# Mutating a minibinder against a cyanobacterial phytochrome-domain protein

The target was a phytochrome chromophore attachment site domain-containing protein from Cyanophyceae: MFDRSLNRVNERLNKTLARNRLLQDVINELQQQLAVNRVVLYYFYREWKGQVIAESLSHLQYSILGSTGADDCFNGAYAQLYLEGRISQVDDIECIGYEECHLNFLRSIQVRANLVIPVIVHDRLWGLLIAHHCEPRHWTAGDRQAMLTQARRLEQAPVLAERSF

The starting design was a 65-residue minibinder of three helices: MIEEKIKEAKKLLKKVVKDDKEGDEEPSLNFLKLNKILQELLQDGFTDEDIKELIKKELKEIAKQ

Predicted complex (target, then binder):
Amino acid sequence: MFDRSLNRVNERLNKTLARNRLLQDVINELQQQLAVNRVVLYYFYREWKGQVIAESLSHLQYSILGSTGADDCFNGAYAQLYLEGRISQVDDIECIGYEECHLNFLRSIQVRANLVIPVIVHDRLWGLLIAHHCEPRHWTAGDRQAMLTQARRLEQAPVLAERSF
Amino acid sequence: MIEEKIKEAKKLLKKVVKDDKEGDEEPSLNFLKLNKILQELLQDGFTDEDIKELIKKELKEIAKQ
Repeated sequence: MFDRSLNRVNERLNKTLARNRLLQDVINELQQQLAVNRVVLYYFYREWKGQVIAESLSHLQYSILGSTGADDCFNGAYAQLYLEGRISQVDDIECIGYEECHLNFLRSIQVRANLVIPVIVHDRLWGLLIAHHCEPRHWTAGDRQAMLTQARRLEQAPVLAERSF
Repeated sequence: MIEEKIKEAKKLLKKVVKDDKEGDEEPSLNFLKLNKILQELLQDGFTDEDIKELIKKELKEIAKQ
């Protein structure tokens, strides 16, 4: 018999095993298909606080697992745009009039190209599916469609409908 | 190497237990790193049952400490 803390840890790891497999499969498939440096899932554990909970990388140097750096720049107006279907698609962040907060954050994590798709579960913004590249990169309609297909796969999965991380 | 991944998973599990706080919504970085290594073991051929048994066995060792 485990004490309360050990039982909580055991239950959390067991409950998340299938979900984590799905998350990792999605981002691994995208990272390879798009040939980009990084694909991540940014999960909102509360309004408007999120964290990178999964990553697929071309190289370990690009790791941002656990990052919450976007929290300072994200607000309810941006969340509403994503809930309405906004896709953020930027071939080069240095060529766009981003607010300084977003620009500084993206620079700090070596982003030049950025593609962001919302993941919406039961009318709630569950998180963001994000592709990053460290050099300017043109995002094609095919790239966008690949990201959308995987976002829909996540949205339809029963394991994401359950509250809990 | 599978043996190194298992060793690191055991290290991370000890840290996850230490990080554990009732009511926390934000997963710790150690928890995220542990999940990543567990997924790597599944990709290396471990089953879900193997992973659950690995976790349970190591938690029993932690409980003795």

The site had two parts. A target helix presented nonpolar L6, V9, L13 and L17 among polar residues such as N10, R12, N20 and R21, with F2 just before it. Beside it lay strands bearing Y45, R46, Q51, I53 and E55, and loops bearing L65 and F165. The binder's first and third helices lay along the target helix, while its second reached both parts.

All structures and binding outcomes described here were computed rather than measured. Each trial mutated the current lead, initially the starting design, and was compared with it.

## 1. L59Y

The L59Y variant was assessed, and the predicted verdict was strongly detrimental. In the binder's third helix, leucine had rested against target F2 and N10. Tyrosine met L6 and N10 instead and hydrogen-bonded to the N10 backbone, while neighbouring binder K60 also lost F2. The new bond apparently could not repay the disturbed packing.

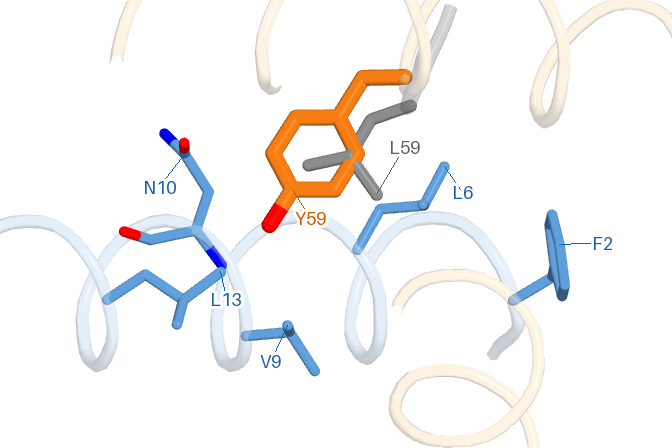
L59Y near target F2, L6 and N10, with the old side chain gray, the new one orange and target residues blue. Throughout, dashed lines are the polar contacts of just the one model drawn; the description keeps to bonds found in a majority of the models.

## 2. F31P

Against the target, F31P was predicted to perform far worse than the current lead. Phenylalanine in the second helix had touched target R12, L13 and F165; proline reached only F165. Binder V16 and V17 also left target V9. Proline offers little surface and lacks the amide hydrogen that helices use, so both packing and backbone shape may have suffered.

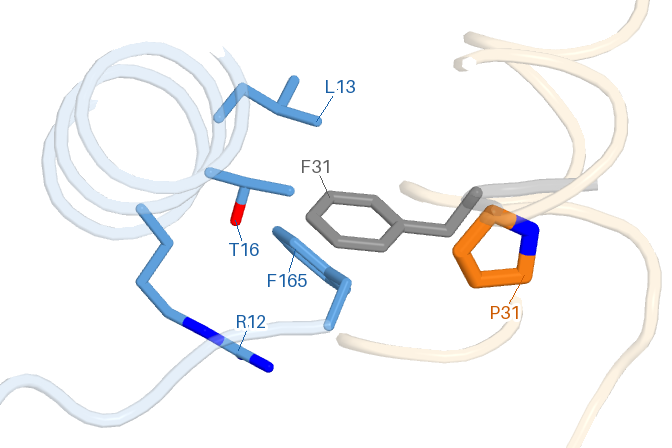
F31P beside target R12, L13, T16 and F165.

## 3. L32R+K52Y+K60V

Modelled engagement of the target by L32R+K52Y+K60V waned. Binder L32 had nestled among target Q51, I53, L65 and F165, whereas arginine touched only Y45 and Q51. In the third helix, Y52 kept target N14 but lost L17, and V60 still met F2. A charge may have suited the largely nonpolar patch poorly, but no mutation could be blamed alone.

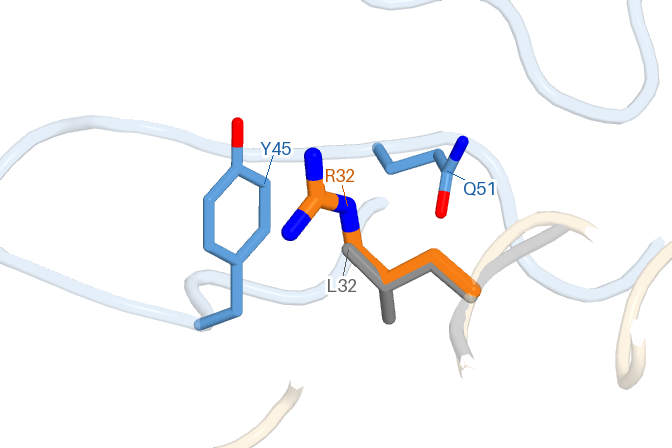
L32R near target Y45 and Q51, with the old binder laid onto the new pose.

## 4. L29I

L29I made for an essentially unchanged binder in the prediction. Leucine in the second helix had only grazed target L65 and G66, and isoleucine settled against L65. Exchanging similar side chains at the edge of the interface seemed to matter little, and the mutation was not kept.

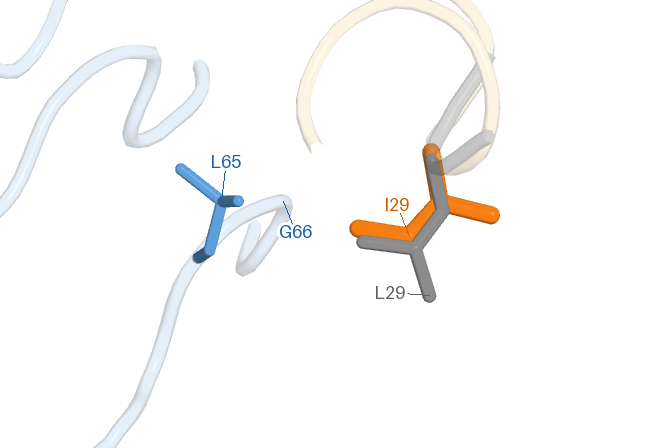
L29I beside target L65 and G66.

## 5. D20G+I51M+L59F

After D20G+I51M+L59F, the binder showed a large loss in predicted affinity. Glycine in the first helix gave up the aspartate's hydrogen bond to target S5 and salt bridge with R8. M51 did not maintain isoleucine's contact with target L17, and F59 exchanged F2 for L6 and V9 while retaining N10. Any of these losses could have contributed.

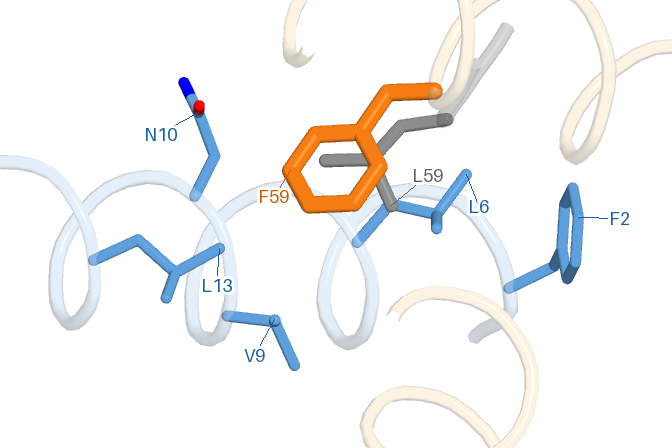
L59F among target F2, L6, V9, N10 and L13.

## 6. L29P+N35Q+D48Y

The computed verdict on L29P+N35Q+D48Y was detrimental. P29 had no lasting contact with the target, and Q35 touched target T16 where asparagine had touched N20. Y48, in the third helix, hydrogen-bonded to the backbone of target R21 but could not replace the aspartate's salt bridge with it. The lost charge pair was one plausible cause among several.

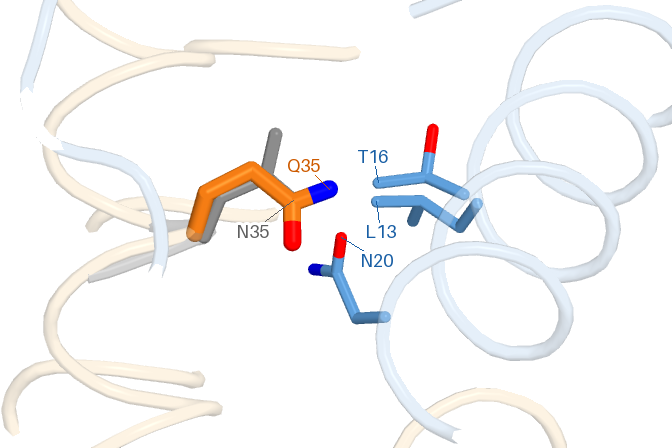
N35Q near target L13, T16 and N20, with the old binder laid onto the new pose.

## 7. V17M+L29K+L59Y

V17M+L29K+L59Y was expected to perform far worse than the current lead. M17 preserved valine's contacts with target L6 and V9 and added a backbone hydrogen bond to S5, while K29 remained peripheral. Y59 lay against target L6 and hydrogen-bonded to N7, and F2 was again released. Since L59Y alone had been very costly, it was the likeliest cause.

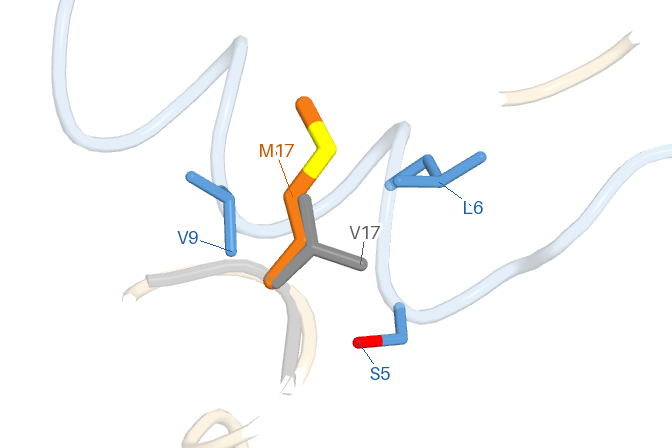
V17M beside target S5, L6 and V9.

## 8. Q43R

Predicted engagement of the target intensified with Q43R. Glutamine in the second helix had merely brushed target Q24 and N28. The longer, positively charged arginine formed a salt bridge with target E55 and lay against L60. The pose shifted too, with binder F31 gaining target T16 and binder L32 leaving I53 and L65. The new charge pair probably drove the gain, and this variant became the current lead.

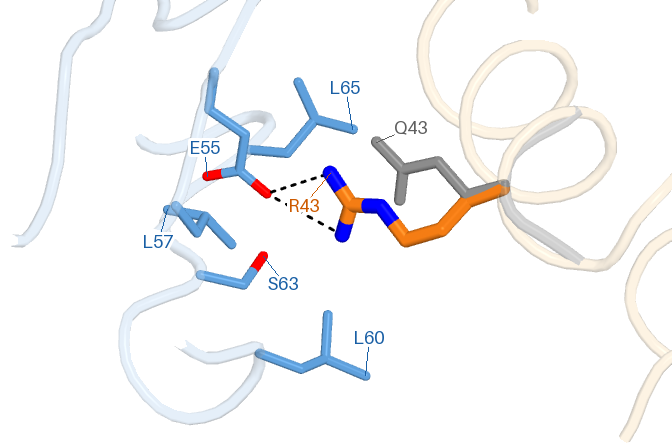
Q43R near target E55, L60 and L65, with the old binder laid onto the new pose.

## 9. K21R+L32V+N35F

K21R+L32V+N35F made for a worse predicted binder. Binder R21 formed a salt bridge with target D3, where lysine had touched S5. The smaller V32 met target Q51 in place of Y45 and F165. F35 spread over target T16, L17, N20 and F165 but forfeited asparagine's hydrogen bond to N20. Broader contact there did not secure a gain, although the individual effects were not separated.

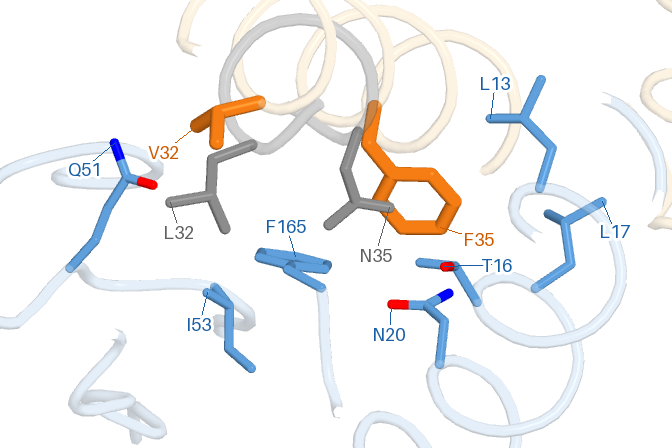
N35F and L32V among target T16, L17, N20, Q51 and F165.

## 10. R43L

After R43L, computed affinity fell below that of the current lead. Leucine lost the salt bridge with target E55 and the contact with L60, and only skimmed Q24. Like the original glutamine, it was shorter than arginine and uncharged, which supported the inference that this position benefited from reach and positive charge.

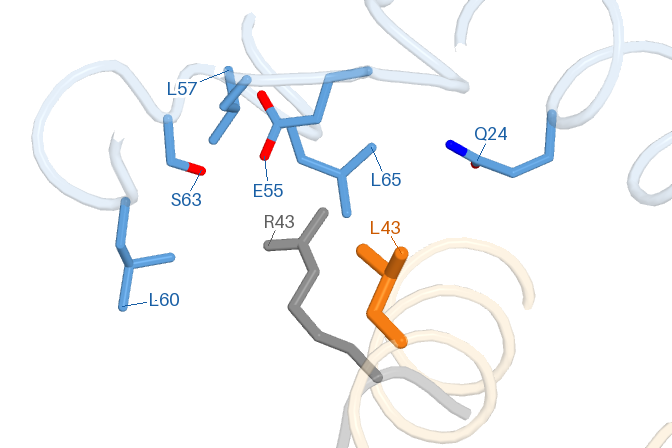
R43L near target Q24, E55 and L60.

## 11. L29E+N35D+K36T

For L29E+N35D+K36T, the predicted verdict was beneficial. D35 kept the hydrogen bond to target N20 and added a salt bridge with R19. T36 retained lysine's contact with target L65 and hydrogen-bonded to Q51, while E29 largely withdrew from Y45. In the binder's loop, E26 gained a salt bridge with target R12 and E25 a backbone hydrogen bond to R46.

A more negative binder surface plausibly complemented this arginine-rich region, though the credit belonged to the set. All three mutations joined Q43R in the current lead.

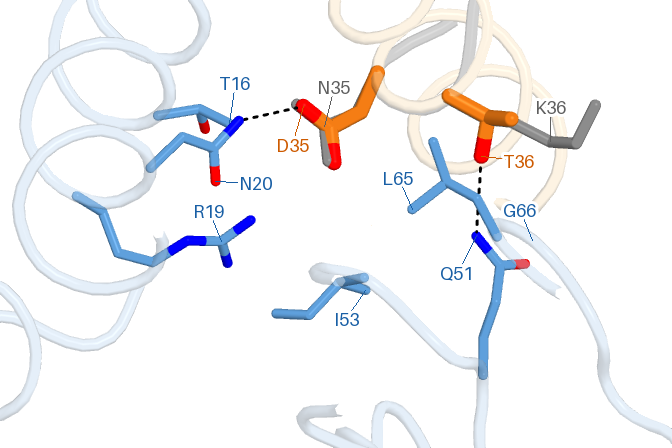
N35D and K36T near target R19, N20, Q51 and L65.

## 12. F31V+D48R+L59M

Against the target, F31V+D48R+L59M performed far worse than the current lead in the calculations. V31 touched target R12 and F165 but no longer L13 or T16. R48 put a positive charge beside target R21, replacing attraction with likely repulsion. M59 traded target F2 for L6 and V9. Each change offered a credible reason for the decline.

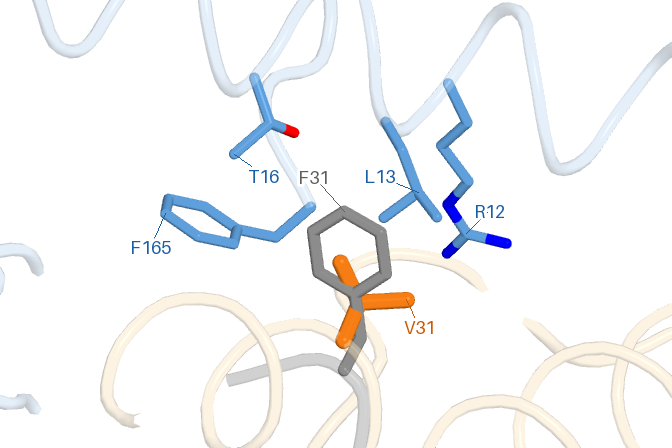
F31V beside target R12, L13, T16 and F165.

## 13. F31W

Modelled engagement by the F31W variant waned. Tryptophan still covered target R12 and L13 but lost T16, and binder E26 lost its salt bridge with R12. Aromatic character was apparently not enough: the larger ring may have fitted less well and unsettled the adjoining loop.

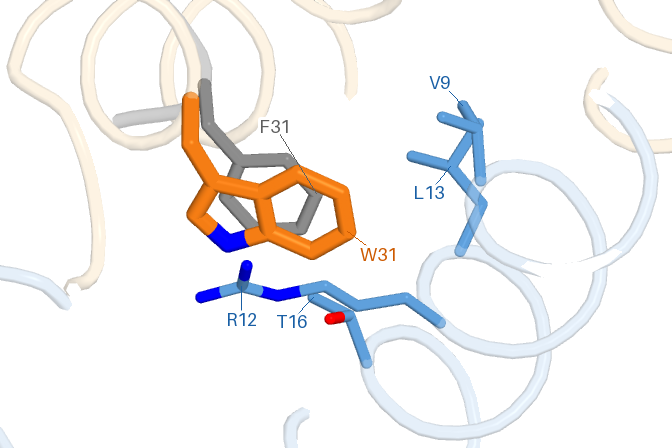
F31W against target V9, R12, L13 and T16.

## 14. K21Q+Q39W+A63I

K21Q+Q39W+A63I was predicted to make a much worse binder. Q21 surrendered lysine's salt bridge with target D3 and touched F2. The previously peripheral position 63, now isoleucine, met target F2 and L6, while binder K60 lost F2. W39 contacted target N20, Q24, I27, A54 and L65 but lacked glutamine's hydrogen bond to the I53 backbone. Taken together, the added bulk seemed a poor exchange for specific polar pairings.

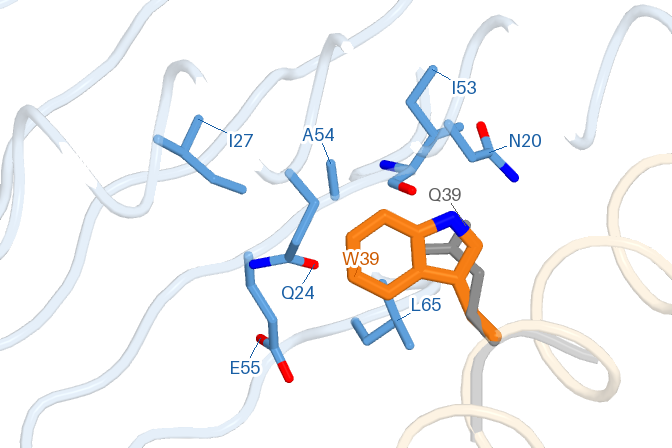
Q39W among target N20, Q24, I27, I53, A54 and L65.

## 15. V17D+F31L+D35M

After V17D+F31L+D35M, expected affinity dropped sharply. D17 brought a charge to where valine had met nonpolar target L6 and V9, and made only faint contact. L31 lost target L13 and T16. M35 touched target T16 and L17 but abandoned the polar bonds to R19 and N20. Nonpolar and polar pairings were lost together, leaving their shares unknown.

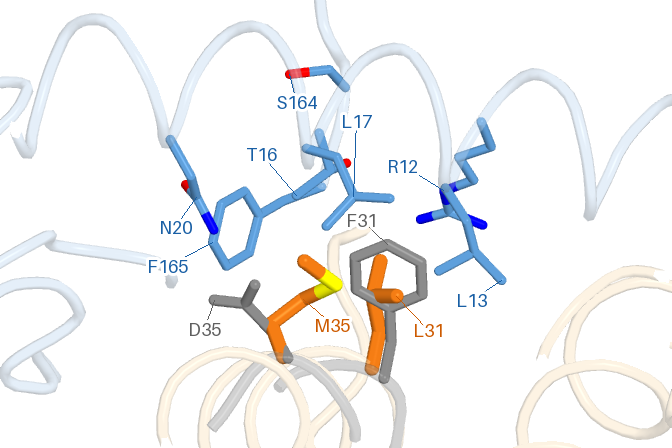
D35M and F31L near target R12, L13, T16, L17, N20 and F165.

## 16. E26M

E26M was computed to be inconsequential and was not adopted. Methionine in the binder's loop still lay against target R12, but without the salt bridge to it or the backbone hydrogen bond to R46. The contacts did not explain why these losses cost so little.

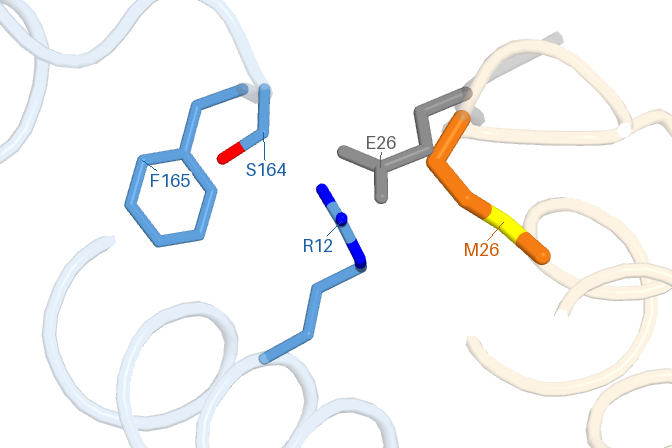
E26M near target R12, S164 and F165.

## 17. K56R

K56R was predicted to perform on par with the current lead, which was retained. Lysine and arginine at this third-helix position both made only glancing contact with target F2. With the charge preserved and little interface involved, the target presumably had little to distinguish.

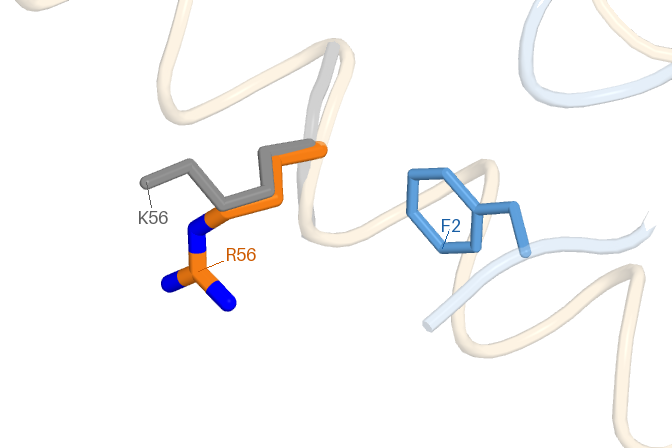
K56R beside target F2.

## 18. L59V

Computed engagement of the target waned with L59V. Valine touched target L6 instead of F2 and N10, and binder K60 lost F2 as well. Since a smaller side chain lost ground, as the larger tyrosine had, leucine's particular length and shape probably mattered more than hydrophobicity alone.

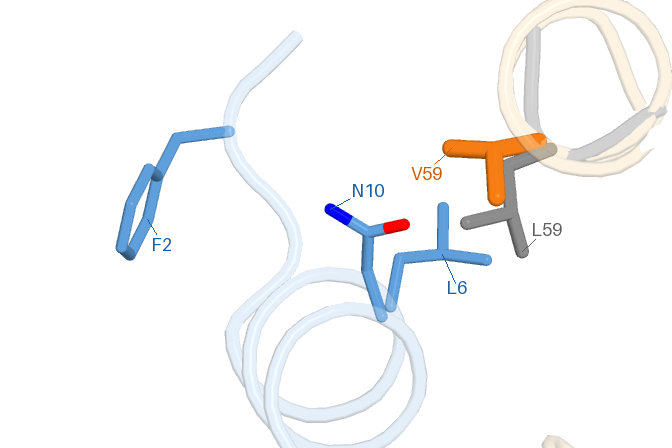
L59V near target F2, L6 and N10.

## 19. V17Y+E25G+L59T

V17Y+E25G+L59T made for a far worse binder in the prediction. Y17 met target S5 and L6 but lost V9. G25 gave up the loop glutamate's salt bridge and backbone hydrogen bond with target R46. T59 touched target L6 and hydrogen-bonded to N10 but left F2. That echoed earlier changes at position 59, though all three mutations may have contributed.

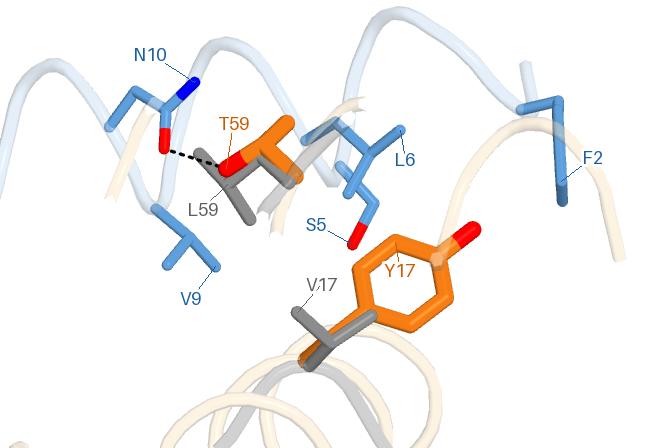
V17Y and L59T among target F2, S5, L6, V9 and N10.

## The final design and what the target favored

The best design came from trial 11 and carried L29E+N35D+K36T+Q43R. It was predicted to bind far better than the start, with a confidently modelled interface.

Its sequence was: MIEEKIKEAKKLLKKVVKDDKEGDEEPSENFLKLDTILQELLRDGFTDEDIKELIKKELKEIAKQ

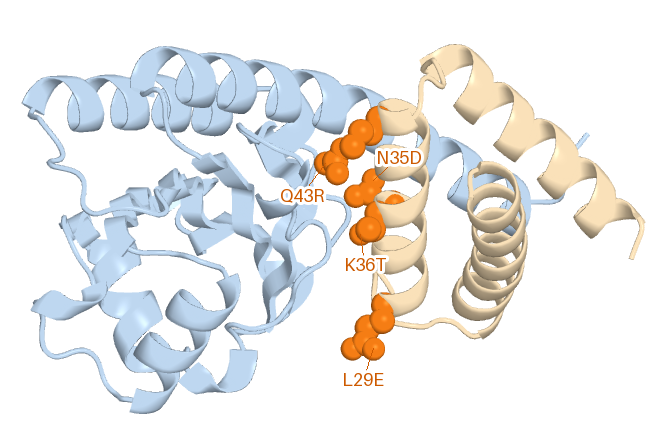
The final complex, with the target pale blue, the binder pale orange and side chains that differ from the start as orange spheres.

The predictions favored closely fitted nonpolar side chains along the target helix. Binder F31 covered target R12, L13 and T16, and binder L59 met F2 and N10. Every design replacing either residue fared worse, and single mutations confirmed the sensitivity of both. Binder V16 and V17 against target V9, L34 and I55 against L13, and I51 against L17 completed this surface, although none was tested alone.

Around it, the predictions favored complementary charges. The clearest case was binder R43 opposite target E55. With less direct evidence, they supported acidic binder residues facing target arginines: D20 at R8 and R12, E25 at R46, D35 at R19 and D48 at R21. Binder K21 paired with target D3. Along the target's strands, the final design used leucine at 32 against Y45, and hydrogen bonds from T36 to Q51 and from Q39 to the I53 backbone. Positions 26, 29 and 56 tolerated the single mutations tried.

The predictions argued against resizing F31 or L59 and against removing the long cation at 43. The combined trials also cautioned against placing charges on nonpolar patches, setting a positive residue beside target R21, or trading well-matched polar bonds for bulk.